# Substitutions in an antibody Fv against a Sphingomonas DUF3489 domain-containing protein

The site on this DUF3489 domain-containing protein from Sphingomonas poses a problem of mixed chemistry. A helical face bearing alanine, threonine and methionine adjoins lysine, arginine and glutamate side chains, so a binder must cover nonpolar surface while accommodating charges of both signs. All structures and outcomes here come from comparing computed models, and none is measured.

Target sequence: MTTQKKATTKAAMVTKILSREKGATLPEMSKATGWQPHSCRAFLTGLRKKGSILKEQRSDGQLAYRIAPVVDHPSPIDAERAQ

Starting Fv: VH: EVQLLQSGAELVRPGALVKLSCKASGFSLTGFVIHWVKQRPEQGLEWFGWILPSIGLAIYDPKFQGKASITADTSSNTAYLQLSSLTSEDTAVYYCAGEDLRTERVDYWGQGTSVTVSS VL: DVLMTQTPLSLPVSLGDQASISCRSSQSLLFSDGTNLLEWYLQKPGQSPKLLIYKASNRFSGVPDRFSGSGSGTDFTLKISRVEAEDLGVYYCFQDLFYPPTFGGGTKLEIK

The two are predicted to dock like this:
Amino acid sequence: MTTQKKATTKAAMVTKILSREKGATLPEMSKATGWQPHSCRAFLTGLRKKGSILKEQRSDGQLAYRIAPVVDHPSPIDAERAQ
Amino acid sequence: EVQLLQSGAELVRPGALVKLSCKASGFSLTGFVIHWVKQRPEQGLEWFGWILPSIGLAIYDPKFQGKASITADTSSNTAYLQLSSLTSEDTAVYYCAGEDLRTERVDYWGQGTSVTVSS
Amino acid sequence: DVLMTQTPLSLPVSLGDQASISCRSSQSLLFSDGTNLLEWYLQKPGQSPKLLIYKASNRFSGVPDRFSGSGSGTDFTLKISRVEAEDLGVYYCFQDLFYPPTFGGGTKLEIK
Repeated sequence: MTTQKKATTKAAMVTKILSREKGATLPEMSKATGWQPHSCRAFLTGLRKKGSILKEQRSDGQLAYRIAPVVDHPSPIDAERAQ
Repeated sequence: EVQLLQSGAELVRPGALVKLSCKASGFSLTGFVIHWVKQRPEQGLEWFGWILPSIGLAIYDPKFQGKASITADTSSNTAYLQLSSLTSEDTAVYYCAGEDLRTERVDYWGQGTSVTVSS
Repeated sequence: DVLMTQTPLSLPVSLGDQASISCRSSQSLLFSDGTNLLEWYLQKPGQSPKLLIYKASNRFSGVPDRFSGSGSGTDFTLKISRVEAEDLGVYYCFQDLFYPPTFGGGTKLEIK
């Protein structure tokens, strides 16, 4: 339960928040995982081997990282709002 | 229209394997997290697991690790829940629910699939 | 696991009454951006759950304004100012800030 779950679960949790449109800052990644900032940076480096990681400055000046989405069609929220 | 359409009811024997489907219409699964939620008869909602279909990453409630396999096929826009070694404890309605990665809300639910495990 | 405790388990009401449902979490649901990551769902008899409230206090699209959510940290409340027949069913709170995501045990709103 504990050992395998901890390692896989933390990586999955941070990957989920990085997949959101707003992405995540290093402090947000640290809070979600309990990881130190250097571990969060190492995780991001590993993800770059598998896909694009975007780095964008939020309106409050903080740097957020996110996984670049592959979207060919509008999302349900876009289609709903277009009504 | 936007909907999650789940496969039909299953009546199976103990020890069997069943694979439930959850097909998205009107949107791409790659913008979502698909949650699976279990509800036993006359009982509450129990989170079972989720999948991030864009990269095929799934996680599970520890109670169901080894019982379940959650997958997605982005080409068919369908998520799947496979249950193995079925017992009477697995008799339940299983819902899929979509969390939009833009809004971070779980605001789309399938109609549920009833699984009955009967000896 | 984060325990989500709902009270009462059953809430008998007359139509037109005010109803109040409590959800208490064993961990604070306050996120780093100042929002509380707590959702409320209603499951009407024979139906799938439907989202009512997200981030503790925001009504989802199409939810009547007689529903209101409040609270912060570990203590949250859902209020219905005038219960209508369509409001009957089981209400669940839900958190997805901590692994694993967890539902409350449910509060059944029913006619007495």

The prefixes H: and L: mark the binder's heavy and light chains, and unprefixed residues belong to the target. Numbering runs sequentially along each chain and follows no antibody scheme.

## H:p.Phe27His/H:p.Leu57Thr

For this binder, H:p.Phe27His/H:p.Leu57Thr is predicted to be binding-neutral, and the starting design stays. In CDR-H1, histidine gives up the packing of H:Phe27 on Pro76. In CDR-H2, H:Leu57 covers Ala12 and Thr15, whereas the shorter threonine reaches only Ala12 in a shifted pose. Both lost contacts appear dispensable.

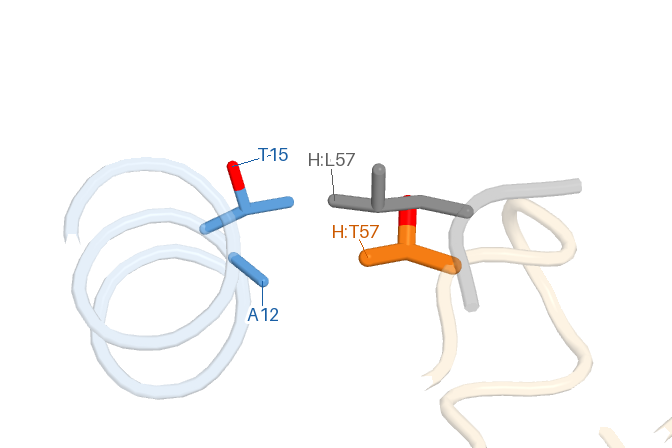
H:p.Leu57Thr beside Ala12 and Thr15, with the old side chain in gray, the new one in orange and target residues in blue. Throughout, dashed lines are the polar contacts of just the one model drawn; the text counts only contacts that most of the models share.

## H:p.Thr30Pro/H:p.Glu104Gln

Against the best design so far, H:p.Thr30Pro/H:p.Glu104Gln is predicted to lose on binding and is set aside. H:Glu104 in CDR-H3 forms salt bridges with Arg20 and Lys22, while neutral glutamine only rests against Arg20. Proline loses the faint contact of H:Thr30 with Val70, and the pose shifts, redistributing packing along the helix. The missing charge is a plausible cause, although the proline may contribute.

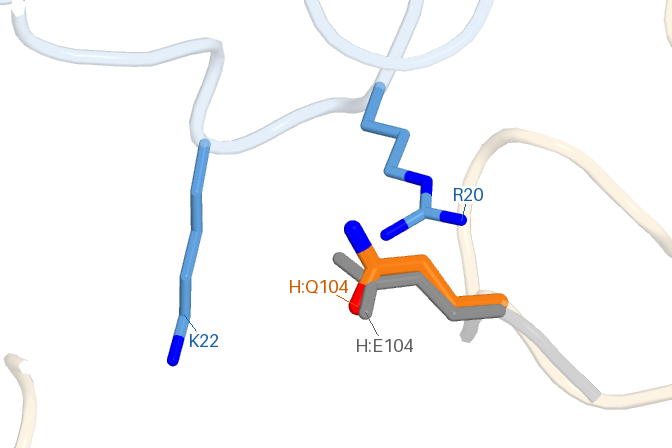
H:p.Glu104Gln beside Arg20 and Lys22.

## H:p.Phe32Tyr/L:p.Asp96Asn

The H:p.Phe32Tyr/L:p.Asp96Asn variant is modelled to bind the target better, and both substitutions are carried forward. H:Tyr32 in CDR-H1 lies against Pro76, as phenylalanine does. In CDR-L3, the salt bridge from L:Asp96 to Lys16 becomes a hydrogen bond. Elsewhere, L:Leu30 gains a backbone hydrogen bond to Lys31, and H:Glu99 loses its salt bridge to Arg20 but keeps the one to Lys16. One acid and one amide may suit this lysine better than two acids, but neither substitution is tested alone.

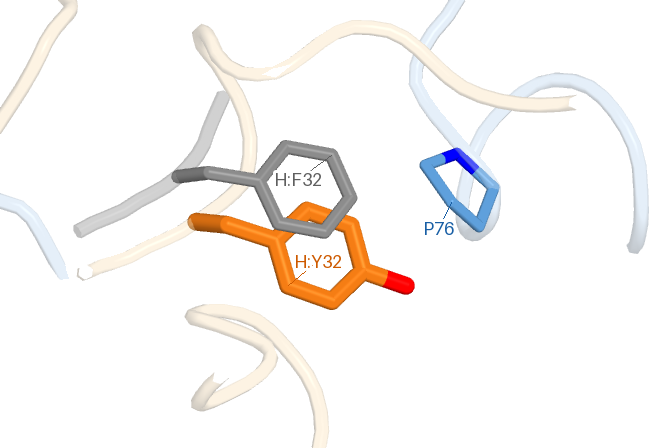
H:p.Phe32Tyr beside Pro76.

## H:p.Trp50Met/H:p.Leu52Asn

For H:p.Trp50Met/H:p.Leu52Asn, the computed outcome is strongly negative for binding, and the pair is dropped. In the best design so far, these CDR-H2 residues cover the helix, H:Trp50 over Ala12, Met13 and Lys16, and H:Leu52 over Thr15 and Ser19. The variant cannot be placed reliably. A flexible methionine and a polar asparagine probably fail to reproduce that broad nonpolar surface.

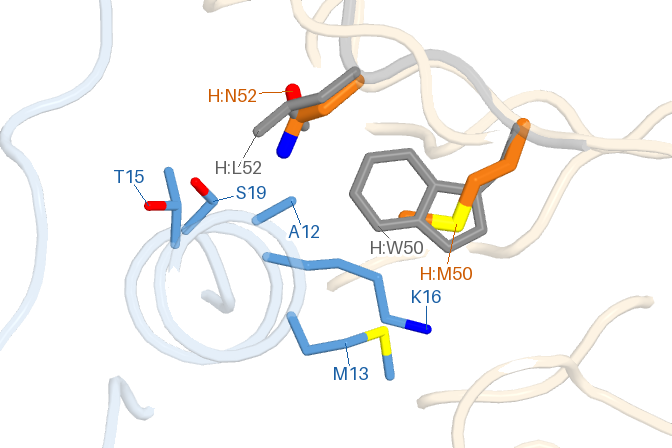
H:p.Trp50Met/H:p.Leu52Asn laid onto the earlier design's pose, with Ala12, Met13, Thr15, Lys16 and Ser19.

## H:p.Glu99Gln

With H:p.Glu99Gln, the binder is expected to bind far less tightly, so glutamate stays. H:Glu99 in CDR-H3 forms a salt bridge with Lys16, and the variant yields no dependable complex. Because glutamine preserves size while removing charge, this single substitution points to the ion pair as an anchor.

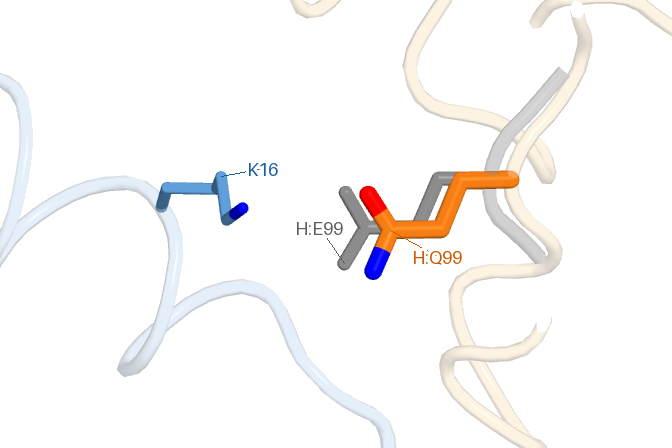
H:p.Glu99Gln laid onto the earlier design's pose, with Lys16.

## L:p.Tyr99Met

Compared with the best design so far, L:p.Tyr99Met is predicted to be equivalent and is not adopted. Methionine covers Thr9 and Met13 from CDR-L3 just as tyrosine does, suggesting that this patch needs no aromatic ring. Elsewhere, H:Ile59 meets Ala12 and L:Ser32 meets Glu28, while L:Asp33 comes near the like charge of Glu28.

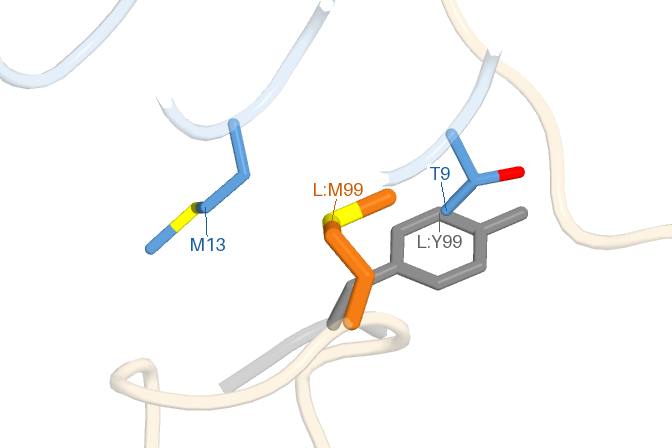
L:p.Tyr99Met beside Thr9 and Met13.

## H:p.Leu101Phe/L:p.Asn96Gln

For this binder, H:p.Leu101Phe/L:p.Asn96Gln is predicted to hinder binding severely and is discarded. H:Leu101 in CDR-H3 fits against Ser19 and Arg20 while its backbone hydrogen-bonds to that of Glu21, and L:Asn96 hydrogen-bonds to Lys16. Both replacements are larger and may crowd the site, but without a reliable model of the variant the cause remains open.

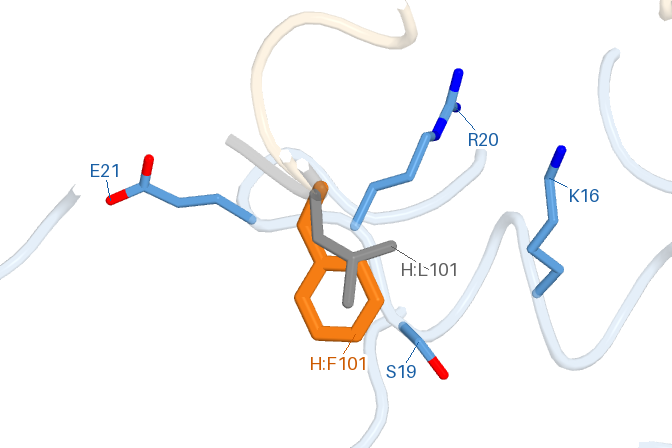
H:p.Leu101Phe laid onto the earlier design's pose, with Lys16, Ser19, Arg20 and Glu21.

## H:p.Trp50His/H:p.Glu104Asn

Against the best design so far, H:p.Trp50His/H:p.Glu104Asn is expected to lose heavily on binding and is rejected. Histidine offers a smaller, more polar ring where tryptophan spans Ala12, Met13 and Lys16. Asparagine lacks the charge and reach with which glutamate engages Arg20 and Lys22. The variant's placement is uncertain, and either change could be responsible.

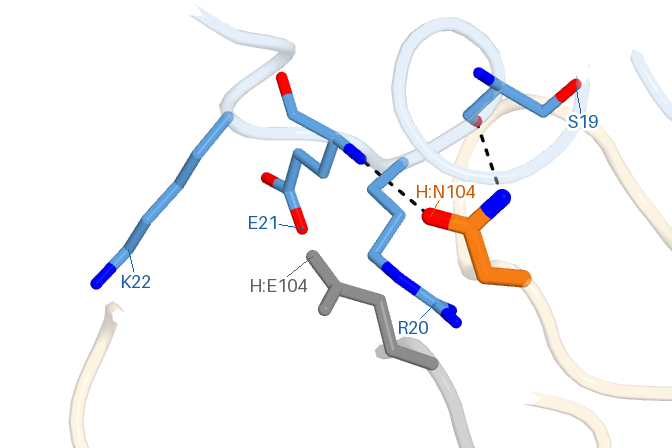
H:p.Glu104Asn beside Ser19, Arg20, Glu21 and Lys22.

## H:p.Val33Asp

The H:p.Val33Asp variant is modelled to bind the target much worse and is dropped. H:Val33 in CDR-H1 packs against Lys16, and no credible pose emerges with aspartate. An acid beside a lysine can look attractive, but Lys16 already has H:Glu99 and L:Asn96 as partners. Another carboxylate probably sacrifices nonpolar contact and is costly to strip of water.

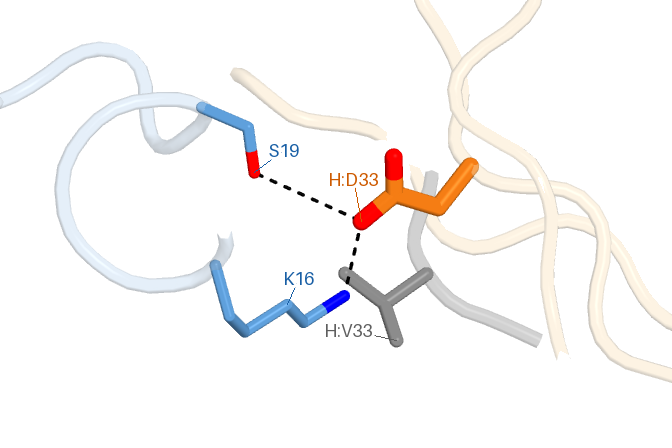
H:p.Val33Asp beside Lys16 and Ser19.

## H:p.Ser28Thr

For H:p.Ser28Thr, the computed outcome is flat for binding, and serine remains. H:Ser28 in CDR-H1 touches His73, whereas threonine finds no lasting partner, and H:Gln65 picks up a contact with Lys5. The His73 contact seems either minor or easily offset.

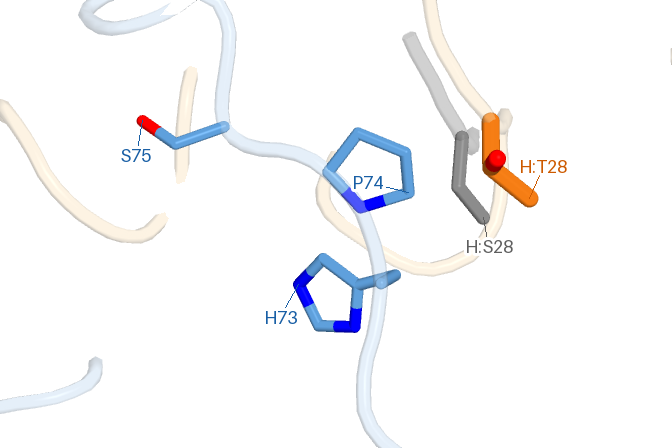
H:p.Ser28Thr beside His73, Pro74 and Ser75.

## H:p.Gly31Thr/H:p.Asp100Tyr

With H:p.Gly31Thr/H:p.Asp100Tyr, the binder is expected to bind less tightly, and neither substitution is kept. Neither H:Gly31 nor H:Thr31 in CDR-H1 holds a target contact. In CDR-H3, H:Asp100 only grazes Ile77, while tyrosine hydrogen-bonds to the His73 backbone and lies along Pro74 and Ser75.

The pose shifts, however. H:Leu52, H:Leu57 and H:Leu101 lose Ser19, Thr15 and Arg20, respectively, and H:Arg102 approaches the like-charged Arg66. These costs may outweigh the gains, which also include H:Ile55 packing on Thr15 and a backbone hydrogen bond between H:Arg102 and Glu21.

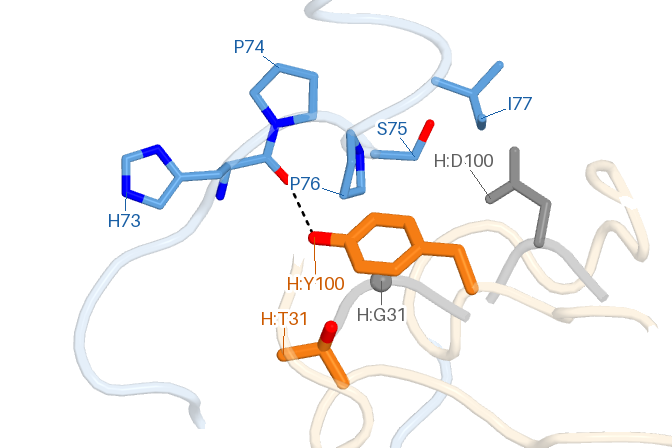
H:p.Gly31Thr/H:p.Asp100Tyr beside the target segment from His73 to Ile77.

## H:p.Glu104Tyr/L:p.Phe31Leu

Compared with the best design so far, H:p.Glu104Tyr/L:p.Phe31Leu is predicted to be worse and is set aside. Tyrosine still touches Arg20 but forfeits glutamate's salt bridges to Arg20 and Lys22. In CDR-L1, leucine loses the contact of L:Phe31 with Glu28, and in the shifted pose L:Asp33 no longer pairs with Lys22. Every variant replacing H:Glu104 fares worse, which implicates its charge, although each carries a second substitution.

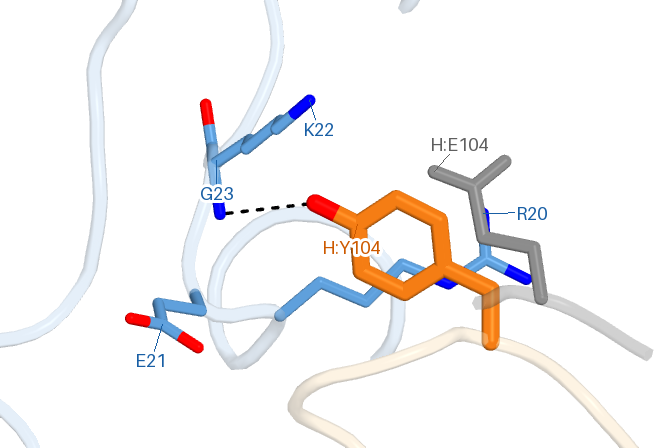
H:p.Glu104Tyr beside Arg20, Glu21, Lys22 and Gly23.

## H:p.Trp50Phe

For this binder, H:p.Trp50Phe is predicted to hinder binding greatly, so tryptophan stays. Phenylalanine is also aromatic and nonpolar, yet it gives no trustworthy pose. The full indole seems necessary to span Ala12, Met13 and Lys16, an inference that also fits the methionine and histidine variants.

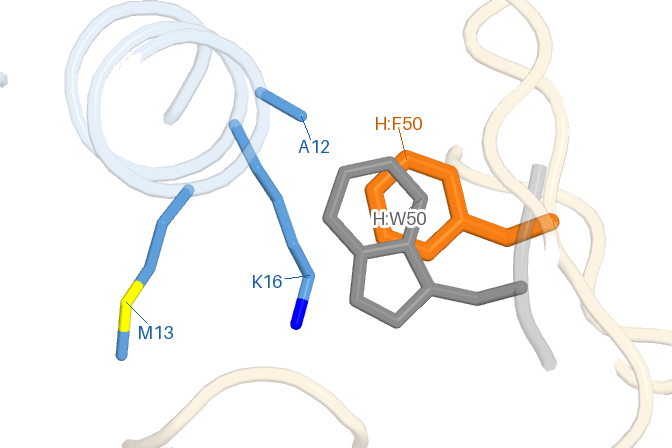
H:p.Trp50Phe beside Ala12, Met13 and Lys16.

## H:p.Glu99Asp/H:p.Leu101Gln

Against the best design so far, H:p.Glu99Asp/H:p.Leu101Gln is expected to lose on binding by a wide margin and is discarded. Aspartate keeps the charge but may fall short of Lys16, while glutamine puts a polar group where leucine meets Ser19 and Arg20. The variant has no well-defined complex, and the two effects cannot be separated.

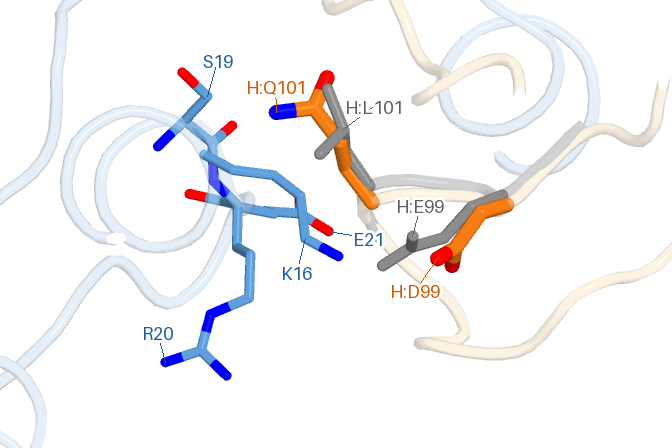
H:p.Glu99Asp/H:p.Leu101Gln laid onto the earlier design's pose, with Lys16, Ser19, Arg20 and Glu21.

## H:p.Leu57Ile/L:p.Phe31Lys

The H:p.Leu57Ile/L:p.Phe31Lys variant brings no clear gain or loss in predicted binding and is not adopted. Isoleucine, like threonine earlier, keeps Ala12 and releases Thr15, which H:Ile55 takes up as the pose shifts. L:Lys31 gives up phenylalanine's packing on Glu28 and sits near the like charges of Arg20 and Lys22. H:Glu104 also loses its packing on Lys22, and L:Leu30 its hydrogen bond to the target's Lys31. These mostly unfavorable changes do not explain the tie.

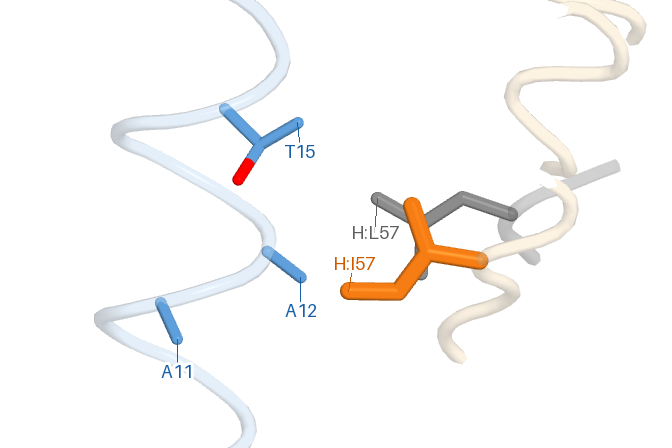
H:p.Leu57Ile beside Ala11, Ala12 and Thr15.

## H:p.Ser28His/L:p.Tyr99Phe

For H:p.Ser28His/L:p.Tyr99Phe, the computed outcome is flat for binding, leaving the best design so far unchanged. Histidine only brushes His73 and Pro74, where serine rests on His73. Phenylalanine preserves tyrosine's contacts with Thr9 and Met13, and H:Ile59 reaches Ala12 in a shifted pose. As with methionine, the hydroxyl of L:Tyr99 appears unnecessary.

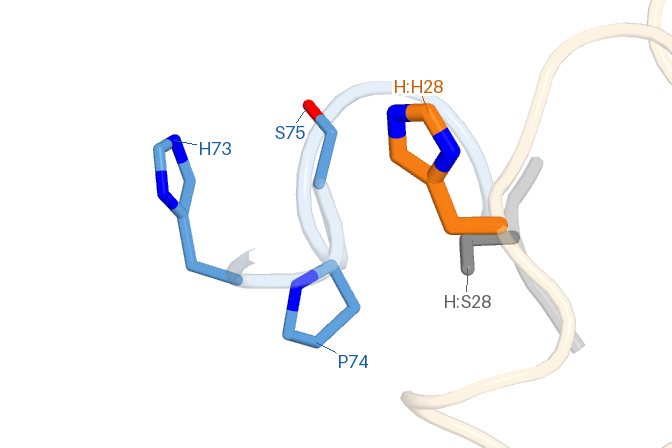
H:p.Ser28His beside His73, Pro74 and Ser75.

## H:p.Ile55Ala

With H:p.Ile55Ala, the binder is expected to bind more tightly, and the substitution is carried forward. Both side chains only skim Thr15 from CDR-H2, so direct contact does not explain the gain. The pose shifts and H:Leu52 adds packing on Lys16, suggesting that less bulk lets the loop settle better against the helix.

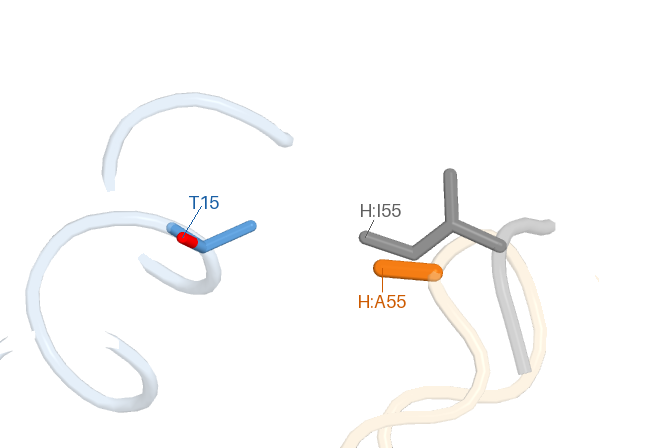
H:p.Ile55Ala beside Thr15.

## H:p.Ser54Arg/H:p.Asp100Ser

Compared with the best design so far, H:p.Ser54Arg/H:p.Asp100Ser is predicted to be better, and both substitutions are kept. H:Ser54 in CDR-H2 scarcely reaches Ser19, whereas the long arginine lies against Ser19 and Pro69 without forming a salt bridge. Neither H:Asp100 nor H:Ser100 has a stable target contact here. As the pose shifts, L:Leu97 meets Lys31 and L:Asp33 nears the like-charged Glu28. Arginine's reach is a plausible source of the gain, but removing the aspartate may also matter.

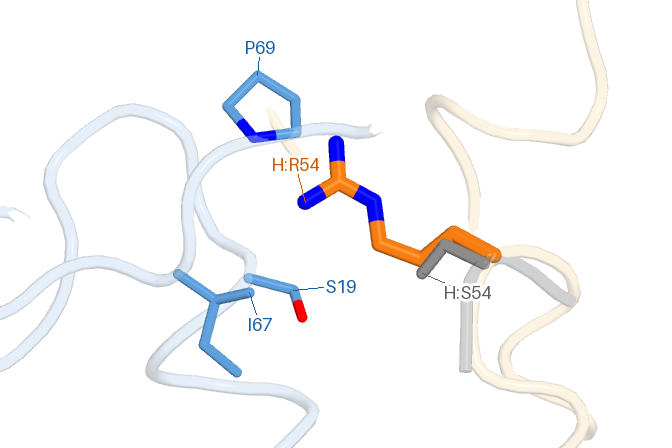
H:p.Ser54Arg beside Ser19, Ile67 and Pro69.

## H:p.Phe32Tyr/H:p.Ser54Arg/H:p.Ile55Ala/H:p.Asp100Ser/L:p.Asp96Asn

The best design overall combines these five substitutions. Its predicted binding is far better than that of the starting Fv, and its interface is modelled with confidence.

Final Fv: VH: EVQLLQSGAELVRPGALVKLSCKASGFSLTGYVIHWVKQRPEQGLEWFGWILPRAGLAIYDPKFQGKASITADTSSNTAYLQLSSLTSEDTAVYYCAGESLRTERVDYWGQGTSVTVSS VL: DVLMTQTPLSLPVSLGDQASISCRSSQSLLFSDGTNLLEWYLQKPGQSPKLLIYKASNRFSGVPDRFSGSGSGTDFTLKISRVEAEDLGVYYCFQNLFYPPTFGGGTKLEIK

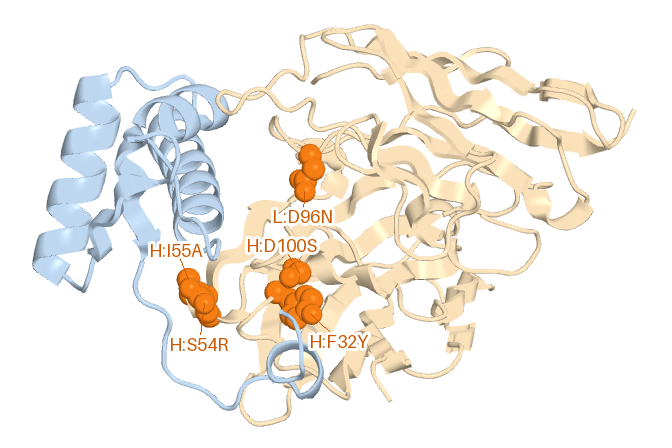
The whole final complex, with the target in pale blue, the binder in pale orange and side chains that differ from the start as orange spheres.

The predictions favor a binder built around Lys16, with a full-length acid at H:Glu99, a compact nonpolar side chain at H:Val33 and a broad indole at H:Trp50. Single substitutions support the importance of all three positions. Paired substitutions suggest, less directly, a short amide at L:Asn96, a carboxylate at H:Glu104 for Arg20 and Lys22, and aliphatic packing from H:Leu52 and H:Leu101 around Ser19.

Around this core, the models favor a small residue at H:Ala55 and, together with H:Ser100, a long one at H:Arg54 reaching Pro69. L:Tyr99 can give way to methionine or phenylalanine over Thr9 and Met13, and H:Ser28 and H:Leu57 tolerate the replacements tried. The predictions argue against shrinking the tryptophan, neutralizing either CDR-H3 glutamate, putting an acid in place of H:Val33, or gaining contacts near His73 at the expense of packing on the helix.